User: An arginine sits on a strand of the YjbR protein from Actinomycetes, amid other basic residues and beside a hydrophobic patch. What does this site want from a nanobody?

The target sequence is: MNIDEVSRAALSLAGVRESSRAGRLKWALDGRLVARQIDDESVVIRTDFAEREQVLRAHPTTFFVPPRFDAHMMVVARLPDADPAAVTAAIHAAWELQRSA

The starting nanobody is: QVQLVETGGGSVQAGDSLTLSCAASERIPISYVLGWYRQVPGKEREPVAALVLAVGITNYADSVEGRFTISRDNAKNTMYLRMSSLKPEDTAVYYCAADEIPIDFNEWDYWGQGTQVTVSS

The two are predicted to dock like this:
């Protein structure tokens, strides 16, 4: 999976907008984070802590949490090693979370 | 668009206390990190304090730990920096900032315009 595929998945969701800051892409619903690019191969995806635990357990080769983000409500996906269906489902869940917010 | 506005800056003497306020134009969700930064002319902006709202954890720069306290009043959409035992080296422009998941410490989504704090010896 690559950044272009992440962008297509995020932009397919109603109201999601793409923006760029410091050369990295961000996908948000009304300014609320859905996903954000870290580098050419990794994205942050917004979660609550319960969902974070669930996706880390279900897809341990797709998702991880770097130590610096341990207290943050998110997961990181490494796109080259990712299950594309898991990443797409996580993006959709992030969108649902921000819709309900 | 969240807008952040700092108030409470001013000139004080060494040893005095001062509290900065940062009002947000709308409610900031619990998923956010709130922060205070400061900048001395000719130097890079540096982190001072951060509050991770989801877990209530605070972090401070070594130079201010024990003297400064970051806090939030959720009901007023306002963040605070209580500064005590101020020193001349605390003289700077202070910025409040907010970001949901900050990737880089100096590249947050929302910044205030800054408020000057001047500490005379």
């Amino acid at each position: 999976m690559n950044i272009d595929e992440v962008s297509r998945a995020a932009l397919s969701l109603a109201g999601v907008r793409e923006s760029s800051r410091a050369g990295r892409l961000k996908w948000a619903l009304d300014g609320r984070l859905v996903a954000r690019q870290i580098d050419d191969e990794s994205v942050v995806i917004r979660t609550d802590f319960a969902e974070r635990e669930q996706v880390l357990r279900a897809h341990p080769t797709t998702f991880f949490v770097p130590p610096r983000f341990d207290a943050h409500m998110m997961v990181v996906a490494r796109l080259p090693d990712a299950d594309p269906a898991a990443v797409t489902a996580a993006i959709h869940a992030a969108w649902e979370l921000q819709r309900s917010a | 668009q969240v807008q952040l506005v700092e108030t409470g800056g001013g000139s004080v003497q060494a040893g005095d206390s001062l509290t900065l306020s940062c009002a947000a134009s709308e409610r900031i969700p619990i998923s956010y990190v709130l922060g205070w930064y400061r900048q001395v002319p000719g130097k890079e902006r540096e982190p001072v304090a951060a509050l991770v709202l989801a877990v209530g954890i605070t972090n401070y720069a070594d130079s201010v730990e024990g003297r400064f306290t970051i806090s939030r009043d959720n009901a007023k959409n306002t963040m605070y920096l209580r500064m005590s035992s101020l020193k001349p080296e605390d003289t700077a422009v202070y910025y409040c900032a907010a970001d949901e998941i900050p990737i880089d410490f100096n590249e947050w989504d929302y910044w205030g315009q800054g408020t000057q704090v001047t500490v005379s010896s």

Reply: Every structure and outcome here is computed, not measured. Numbering runs sequentially along each chain, without an antibody scheme.

That arginine, the target's Arg36, meets the binder's CDR3 loop: it forms salt bridges with Asp99 and Asp109, hydrogen-bonds to the backbone of Ile101 and lies against Ile103. CDR2 covers the target's Phe49, Ala71 and Met73, while CDR1 reaches its Arg46 and His72. This design begins as the current lead.

User: Do Ala54Leu, Val55Ser and Asp99Gly weaken the interaction?

Reply: In CDR2, Ala54 rests on the target's Phe49 and Met73, and Val55 on its Phe49 and Ala71; Asp99 pairs with target Arg36. Yes, the predicted interaction weakens greatly. No reliable pose emerges, so crowding, lost hydrophobic contact and lost charge all remain possible causes.

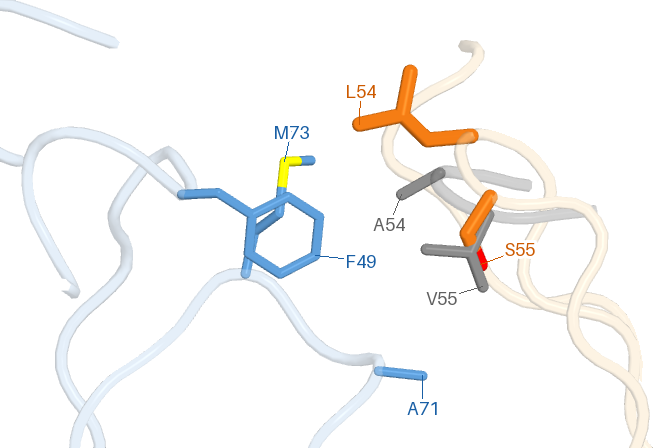
Ala54Leu and Val55Ser near target Phe49, Ala71 and Met73, with old side chains gray, new ones orange and target residues blue. Only one of the repeated predictions is pictured each time, with dashes for its possible hydrogen bonds; the text counts only contacts that most of the models share.

User: Does a variant with Asp99Tyr and Glu107Ala hold on as well as before?

Reply: Asp99 bridges to target Arg36, while Glu107, also in CDR3, grazes target Arg21 and Ala22. No, it is predicted to hold on far less well, with no dependable pose. Removing two acids plausibly costs attraction to this basic surface.

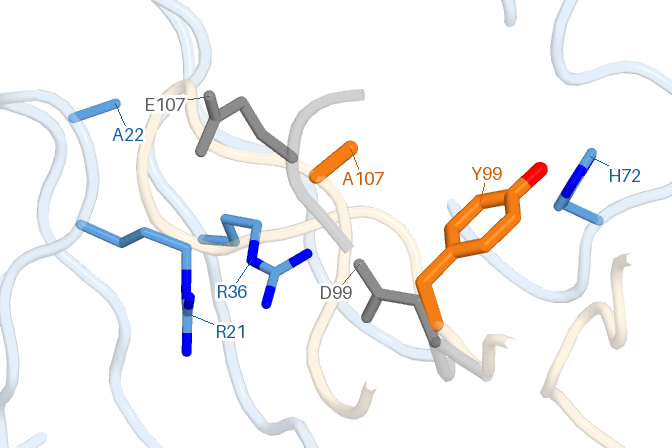
Asp99Tyr and Glu107Ala laid onto the earlier pose, near target Arg21, Ala22 and Arg36.

User: Do Ala54Val and Ile101Tyr compromise binding?

Reply: Ala54 touches target Phe49 and Met73, and Ile101 nestles among target Leu33, Val44, Phe69 and Met74. Yes, modelled binding suffers badly. The binder cannot be placed confidently; either larger side chain may overfill its space.

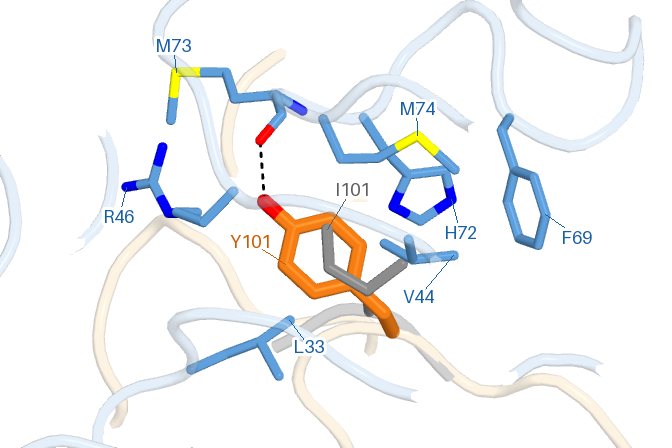
Ile101Tyr among target Leu33, Val44, Phe69 and Met74.

User: Do Val55Pro and Ile103Val make this a weaker binder?

Reply: Val55 covers target Phe49 and Ala71, and Ile103 lies across target Arg36 and Ile38. Yes, it is predicted to be weaker. Pro55 only skims its partners, and Val103 loses Ile38 while gaining a backbone hydrogen bond to target Arg68. The binder's Ser31 and Ala54 also lose target Arg46 and Phe49, respectively, suggesting a generally looser fit.

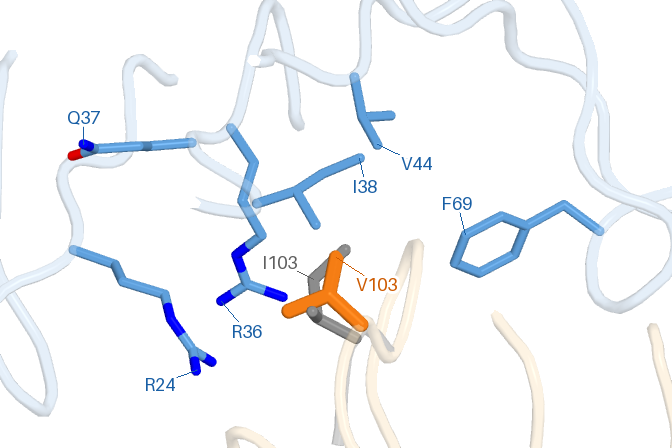
Ile103Val beside target Arg36 and Ile38.

User: Suppose I introduce Val55Thr and Phe105Pro. What happens to binding?

Reply: Val55 sits on target Phe49 and Ala71, whereas Phe105 in CDR3 has no stable partner. Predicted binding stays about level. Threonine, shaped much like valine, keeps both contacts, and Pro105 gains none. The starting design remains the current lead.

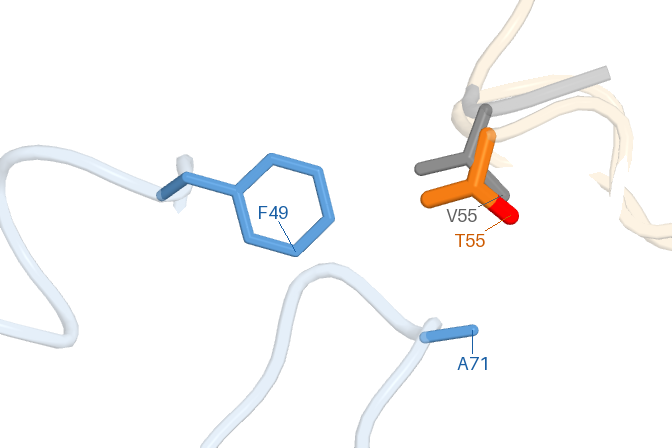
Val55Thr against target Phe49 and Ala71.

User: With Ser31Pro and Tyr32Phe, would the binder hold on more firmly?

Reply: In CDR1, Ser31 hydrogen-bonds to target Arg46, and Tyr32 brushes target Gly31. No, less firmly, according to the prediction. Pro31 leans on target Arg46 and Met73 without that hydrogen bond, and Phe32 has no lasting contact. Losing the serine hydroxyl may matter, though neither mutation is tested alone.

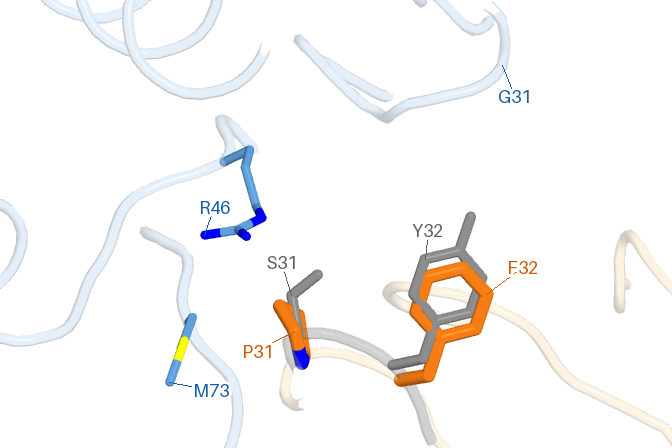
Ser31Pro and Tyr32Phe near target Gly31, Arg46 and Met73.

User: Do Val52Ile, Phe105Pro and Trp108Phe weaken the interaction?

Reply: Val52 in CDR2 touches target Ala71; in CDR3, Phe105 has no regular partner and Trp108 grazes target Arg21. No, the predicted interaction tightens, and this variant becomes the current lead. The longer Ile52 reaches target His72 as well as Ala71, while the binder's Val33 loses His72. Pro105 and Phe108 make no steady contact, but neighboring Glu107 gains a salt bridge to target Arg24. Added packing or a reshaped CDR3 could be responsible.

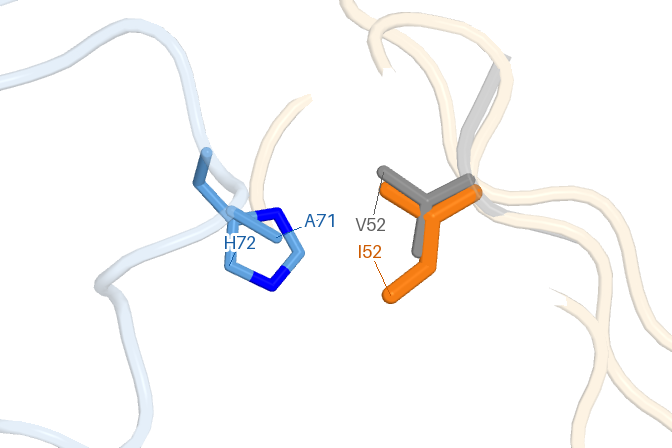
Val52Ile beside target Ala71 and His72.

User: Does that lead hold on as well with Ser31Gly and Ile103Phe?

Reply: Ser31 bonds to target Arg46, and Ile103 rests on target Arg36 and Ile38. No, its computed hold is far poorer, and the pose is uncertain. Glycine lacks the hydroxyl, and the phenyl ring may be too bulky.

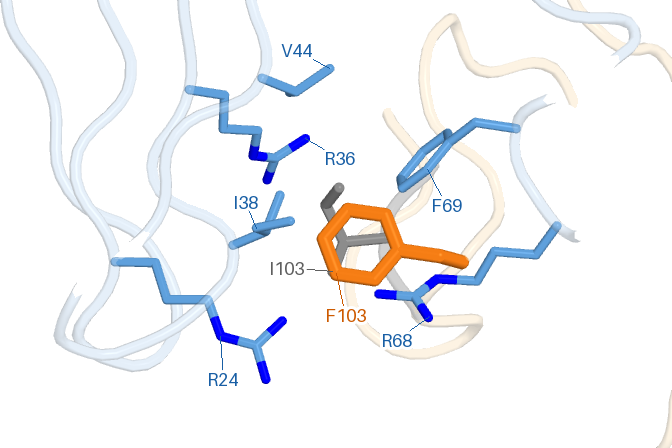
Ile103Phe near target Arg24, Arg36 and Ile38.

User: Do Ile101Leu, Pro102Val and Ile103Tyr compromise binding?

Reply: Ile101 contacts target Leu33, Val44 and Met74; Pro102 skims target Arg36, Phe69 and His72; Ile103 covers target Arg36 and Ile38. Yes, predicted binding is severely compromised, with no trustworthy pose. Reshaping both isoleucines while removing the rigid proline between them may distort the loop.

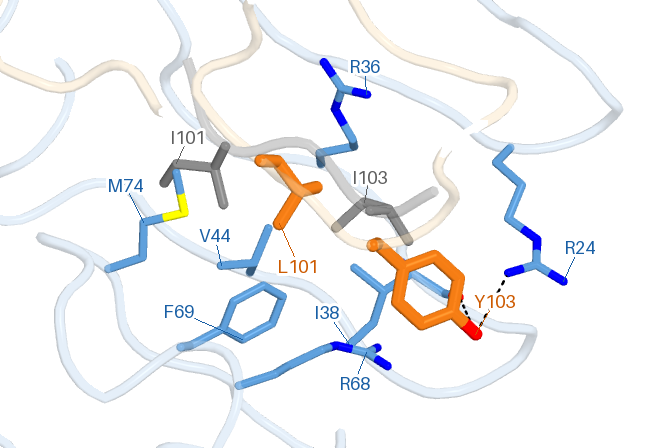
Ile101Leu and Ile103Tyr near target Arg36, Ile38, Val44 and Met74.

User: Do Ala54Ser, Ile101Leu and Ile103Arg make a weaker binder?

Reply: Ala54 meets target Phe49 and Met73, Ile101 fills the hydrophobic patch, and Ile103 meets target Arg36 and Ile38. Yes, much weaker in the prediction. Ser54 trades Met73 for a hydrogen bond to the backbone of target Ala71, and Leu101 stays in the patch. Arg103 bonds to the backbone of target Gln37 but brings positive charge close to target Arg24 and Arg36, and the binder's Glu107 loses its salt bridge. Repulsion probably contributes.

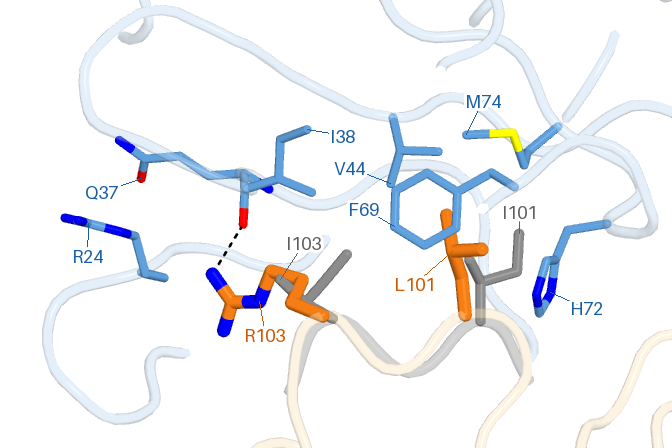
Ile101Leu and Ile103Arg near target Arg24, Gln37, Ile38 and Val44.

User: What happens to binding if I introduce Val55Lys and Ile57Arg?

Reply: Val55 lies on target Phe49 and Ala71, while its CDR2 neighbor Ile57 has no consistent contact. Predicted binding increases, and both mutations join the current lead. Lys55 preserves the packing, presumably through its hydrocarbon stem. Arg57 touches Ala71 and forms a salt bridge with target Asp70, a plausible source of the gain, though the pair is not separated.

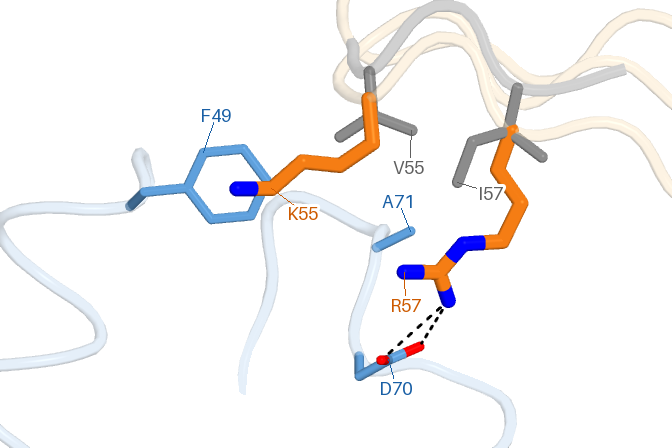
Val55Lys and Ile57Arg beside target Phe49, Asp70 and Ala71.

User: Would Ser31Pro, Val33Pro and Asp109Ala give a firmer hold?

Reply: Ser31 bonds to target Arg46, Val33 touches target His72 again in this lead, and Asp109 pairs with target Arg21, Lys26 and Arg36. No, the expected hold is far looser, without a convincing pose. Removing so well connected an acid is probably costly, and two prolines may also bend CDR1.

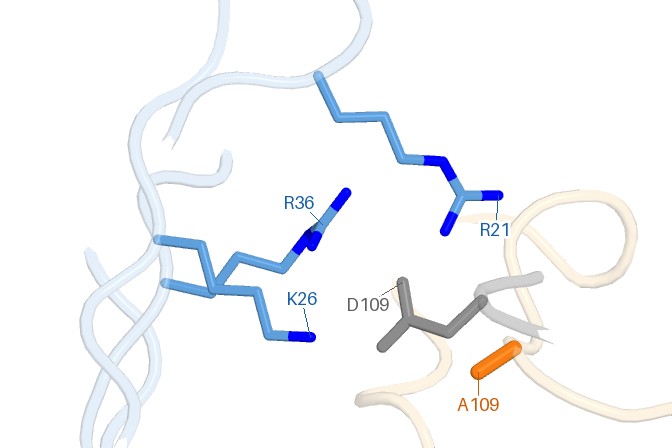
Asp109Ala facing target Arg21, Lys26 and Arg36.

User: Do Glu100Leu and Pro102Glu weaken the interaction?

Reply: Glu100 in CDR3 forms a salt bridge with target Arg46, lies against target Leu33, and hydrogen-bonds to that residue's backbone and to target Gln98. Pro102 brushes target Arg36, Phe69 and His72. Yes, the modelled interaction weakens sharply, leaving no reliable pose. Leucine cannot make those polar bonds, and an acid farther along apparently does not compensate.

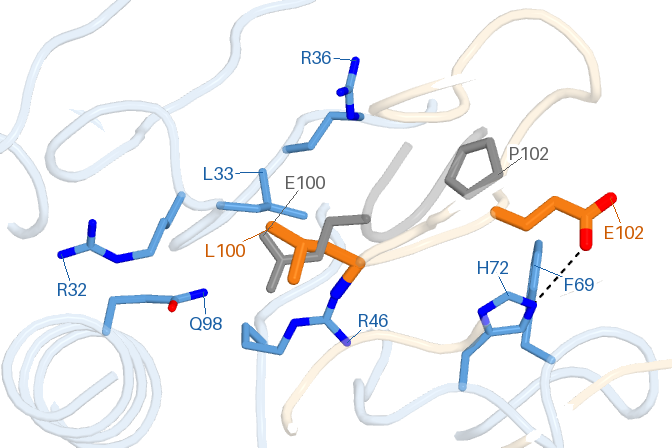
Glu100Leu and Pro102Glu near target Leu33, Arg36, Arg46 and Gln98.

User: Does a variant with Ile52Val and Phe108Tyr hold on as well?

Reply: Ile52 contacts target Ala71 and His72, and the backbone of Phe108 now hydrogen-bonds to target Arg21. Yes, it is predicted to hold about as well. Those contacts all survive, and the binder's Ser31 adds packing against target Arg46. Isoleucine's extra carbon thus seems dispensable here, but the current lead is unchanged.

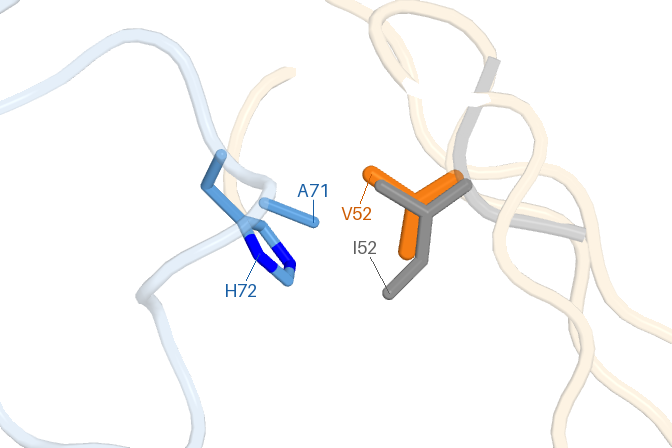
Ile52Val beside target Ala71 and His72.

User: Do Ile101Leu and Ile103Ala compromise binding?

Reply: Ile101 sits among target Leu33, Val44, His72 and Met74, and Ile103 spans target Arg36 and Ile38. Yes, computed binding falls steeply. Leu101 keeps the same partners, while Ala103 retains Ile38, loses Arg36 and gains a backbone hydrogen bond to target Arg68. Alanine may be too small, although leucine could also fit poorly despite its contacts.

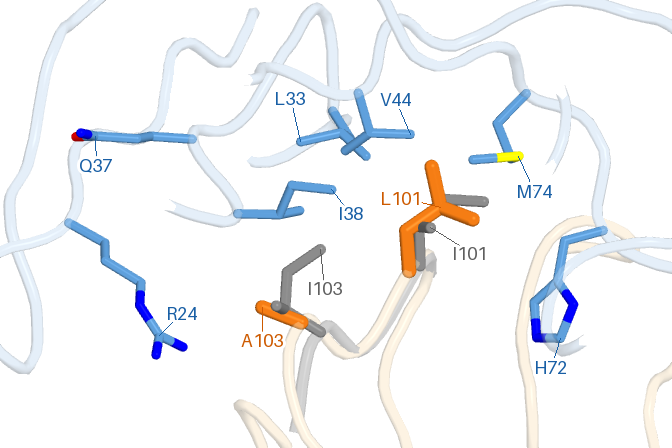
Ile101Leu and Ile103Ala near target Leu33, Ile38, Val44 and Met74.

User: Do Arg57Tyr and Ile101Phe make the binder weaker?

Reply: Arg57 engages target Asp70 and Ala71, and Ile101 occupies the hydrophobic patch. Yes, it is modelled as weaker. Tyr57 keeps Ala71 but has no charge for the salt bridge, and Phe101 exchanges target Leu33 for Phe69. Either change could explain the decline.

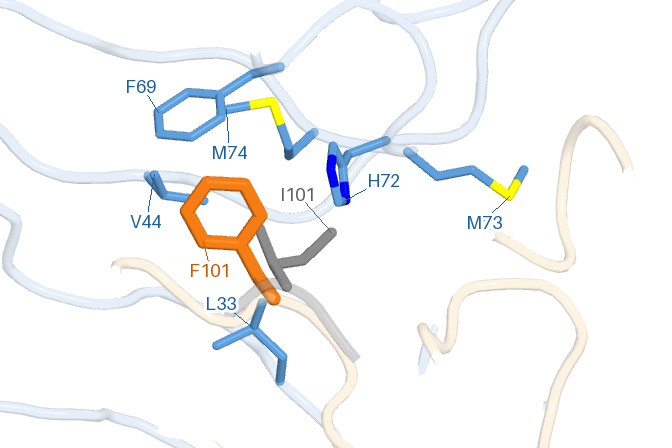
Ile101Phe among target Leu33, Val44, Phe69 and Met74.

User: Say I introduce Ile103Gly and Asp109Tyr. What happens to binding?

Reply: Ile103 covers target Arg36 and Ile38, and Asp109 bridges to target Arg21, Lys26 and Arg36. Predicted binding decreases greatly. Gly103 has no stable contact, and Tyr109 merely grazes Lys26. The binder's Ile101 loses its backbone bond to Arg36 and its contact with target His72 and Met74. Despite some new packing by Ile101 and Pro102, CDR3 appears to slip.

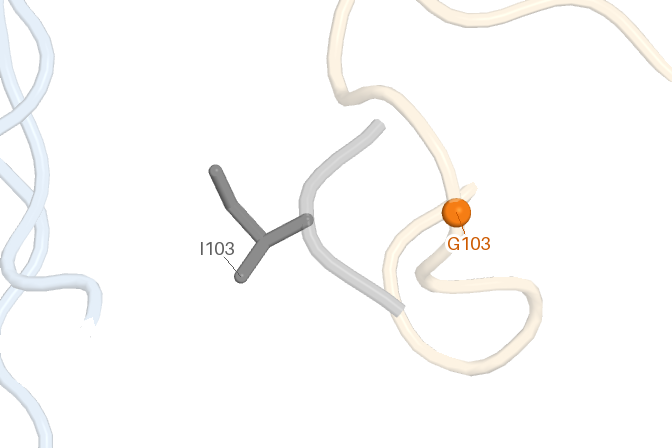
Ile103Gly, with the old binder laid onto the new pose and no target residue close enough to draw.

User: With Tyr32Trp and Tyr110His, would the binder hold on more firmly?

Reply: Tyr32 has no steady partner in this lead, and Tyr110 in CDR3 just brushes target Gly31. Yes, more firmly in the prediction, so both mutations enter the current lead. Neither new residue touches the target consistently, and the contacts do not explain the gain.

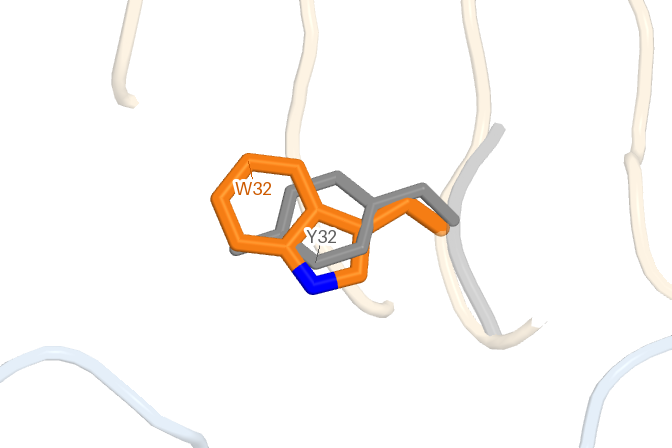
Tyr32Trp, with no target residue close enough to draw.

User: Do Glu100Asp and Asn106Trp weaken the interaction?

Reply: Glu100 links target Leu33, Arg46 and Gln98, while Asn106 in CDR3 has no lasting contact. Yes, the predicted interaction weakens. Asp100 still touches Leu33 and now pairs with target Lys26, but loses the original salt bridge and hydrogen bonds. The binder's Ile101 trades target Val44 for Arg46, and Trp106 finds no partner. Aspartate is probably too short to do glutamate's job.

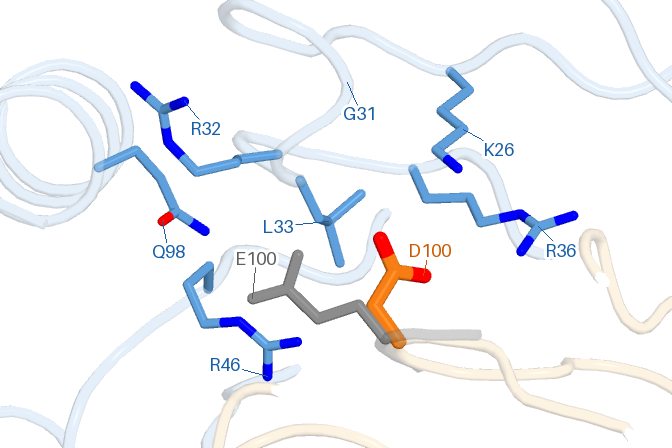
Glu100Asp near target Lys26, Leu33, Arg46 and Gln98.

User: Which design comes out best overall?

Reply: The one carrying Tyr32Trp, Val52Ile, Val55Lys, Ile57Arg, Phe105Pro, Trp108Phe and Tyr110His. It is predicted to bind far better than the start, with a confidently modelled interface.

Its sequence is: QVQLVETGGGSVQAGDSLTLSCAASERIPISWVLGWYRQVPGKEREPVAALILAKGRTNYADSVEGRFTISRDNAKNTMYLRMSSLKPEDTAVYYCAADEIPIDPNEFDHWGQGTQVTVSS

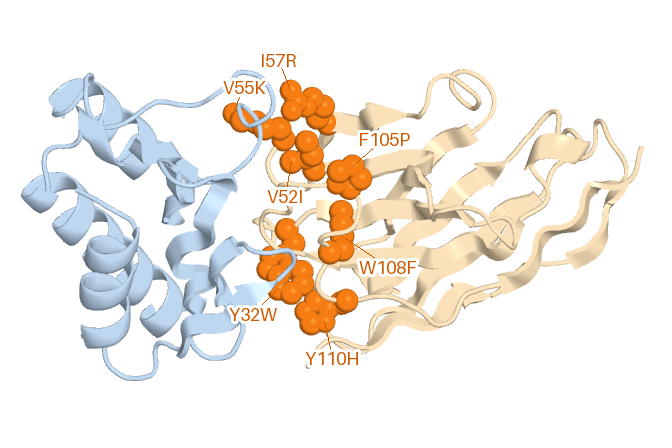
The whole final complex, with the target pale blue, the binder pale orange and side chains that differ from the start as orange spheres.

User: So what does this target want from a binder?

Reply: The predictions favor an acidic CDR3 with a closely fitted hydrophobic center, though mutations come in groups, so individual roles are inferred. The binder's Asp99, Asp104, Glu107 and Asp109 complement the target's Arg21, Arg24, Lys26 and Arg36, and Glu100 has the length to reach its Arg46 and Gln98. Isoleucine is favored at binder position 101, against target Leu33, Val44 and Met74, and at 103, against target Arg36 and Ile38. Every variant replacing either fares worse.

Elsewhere in the binder, the predictions favor serine at 31 for target Arg46, valine or isoleucine at 52, a small alanine at 54, a side chain at 55 that can rest on target Phe49 and Ala71, and arginine at 57 for target Asp70. They disfavor stripping acids from CDR3, shortening Glu100, placing positive charge at 103, and putting proline at 31 or 55.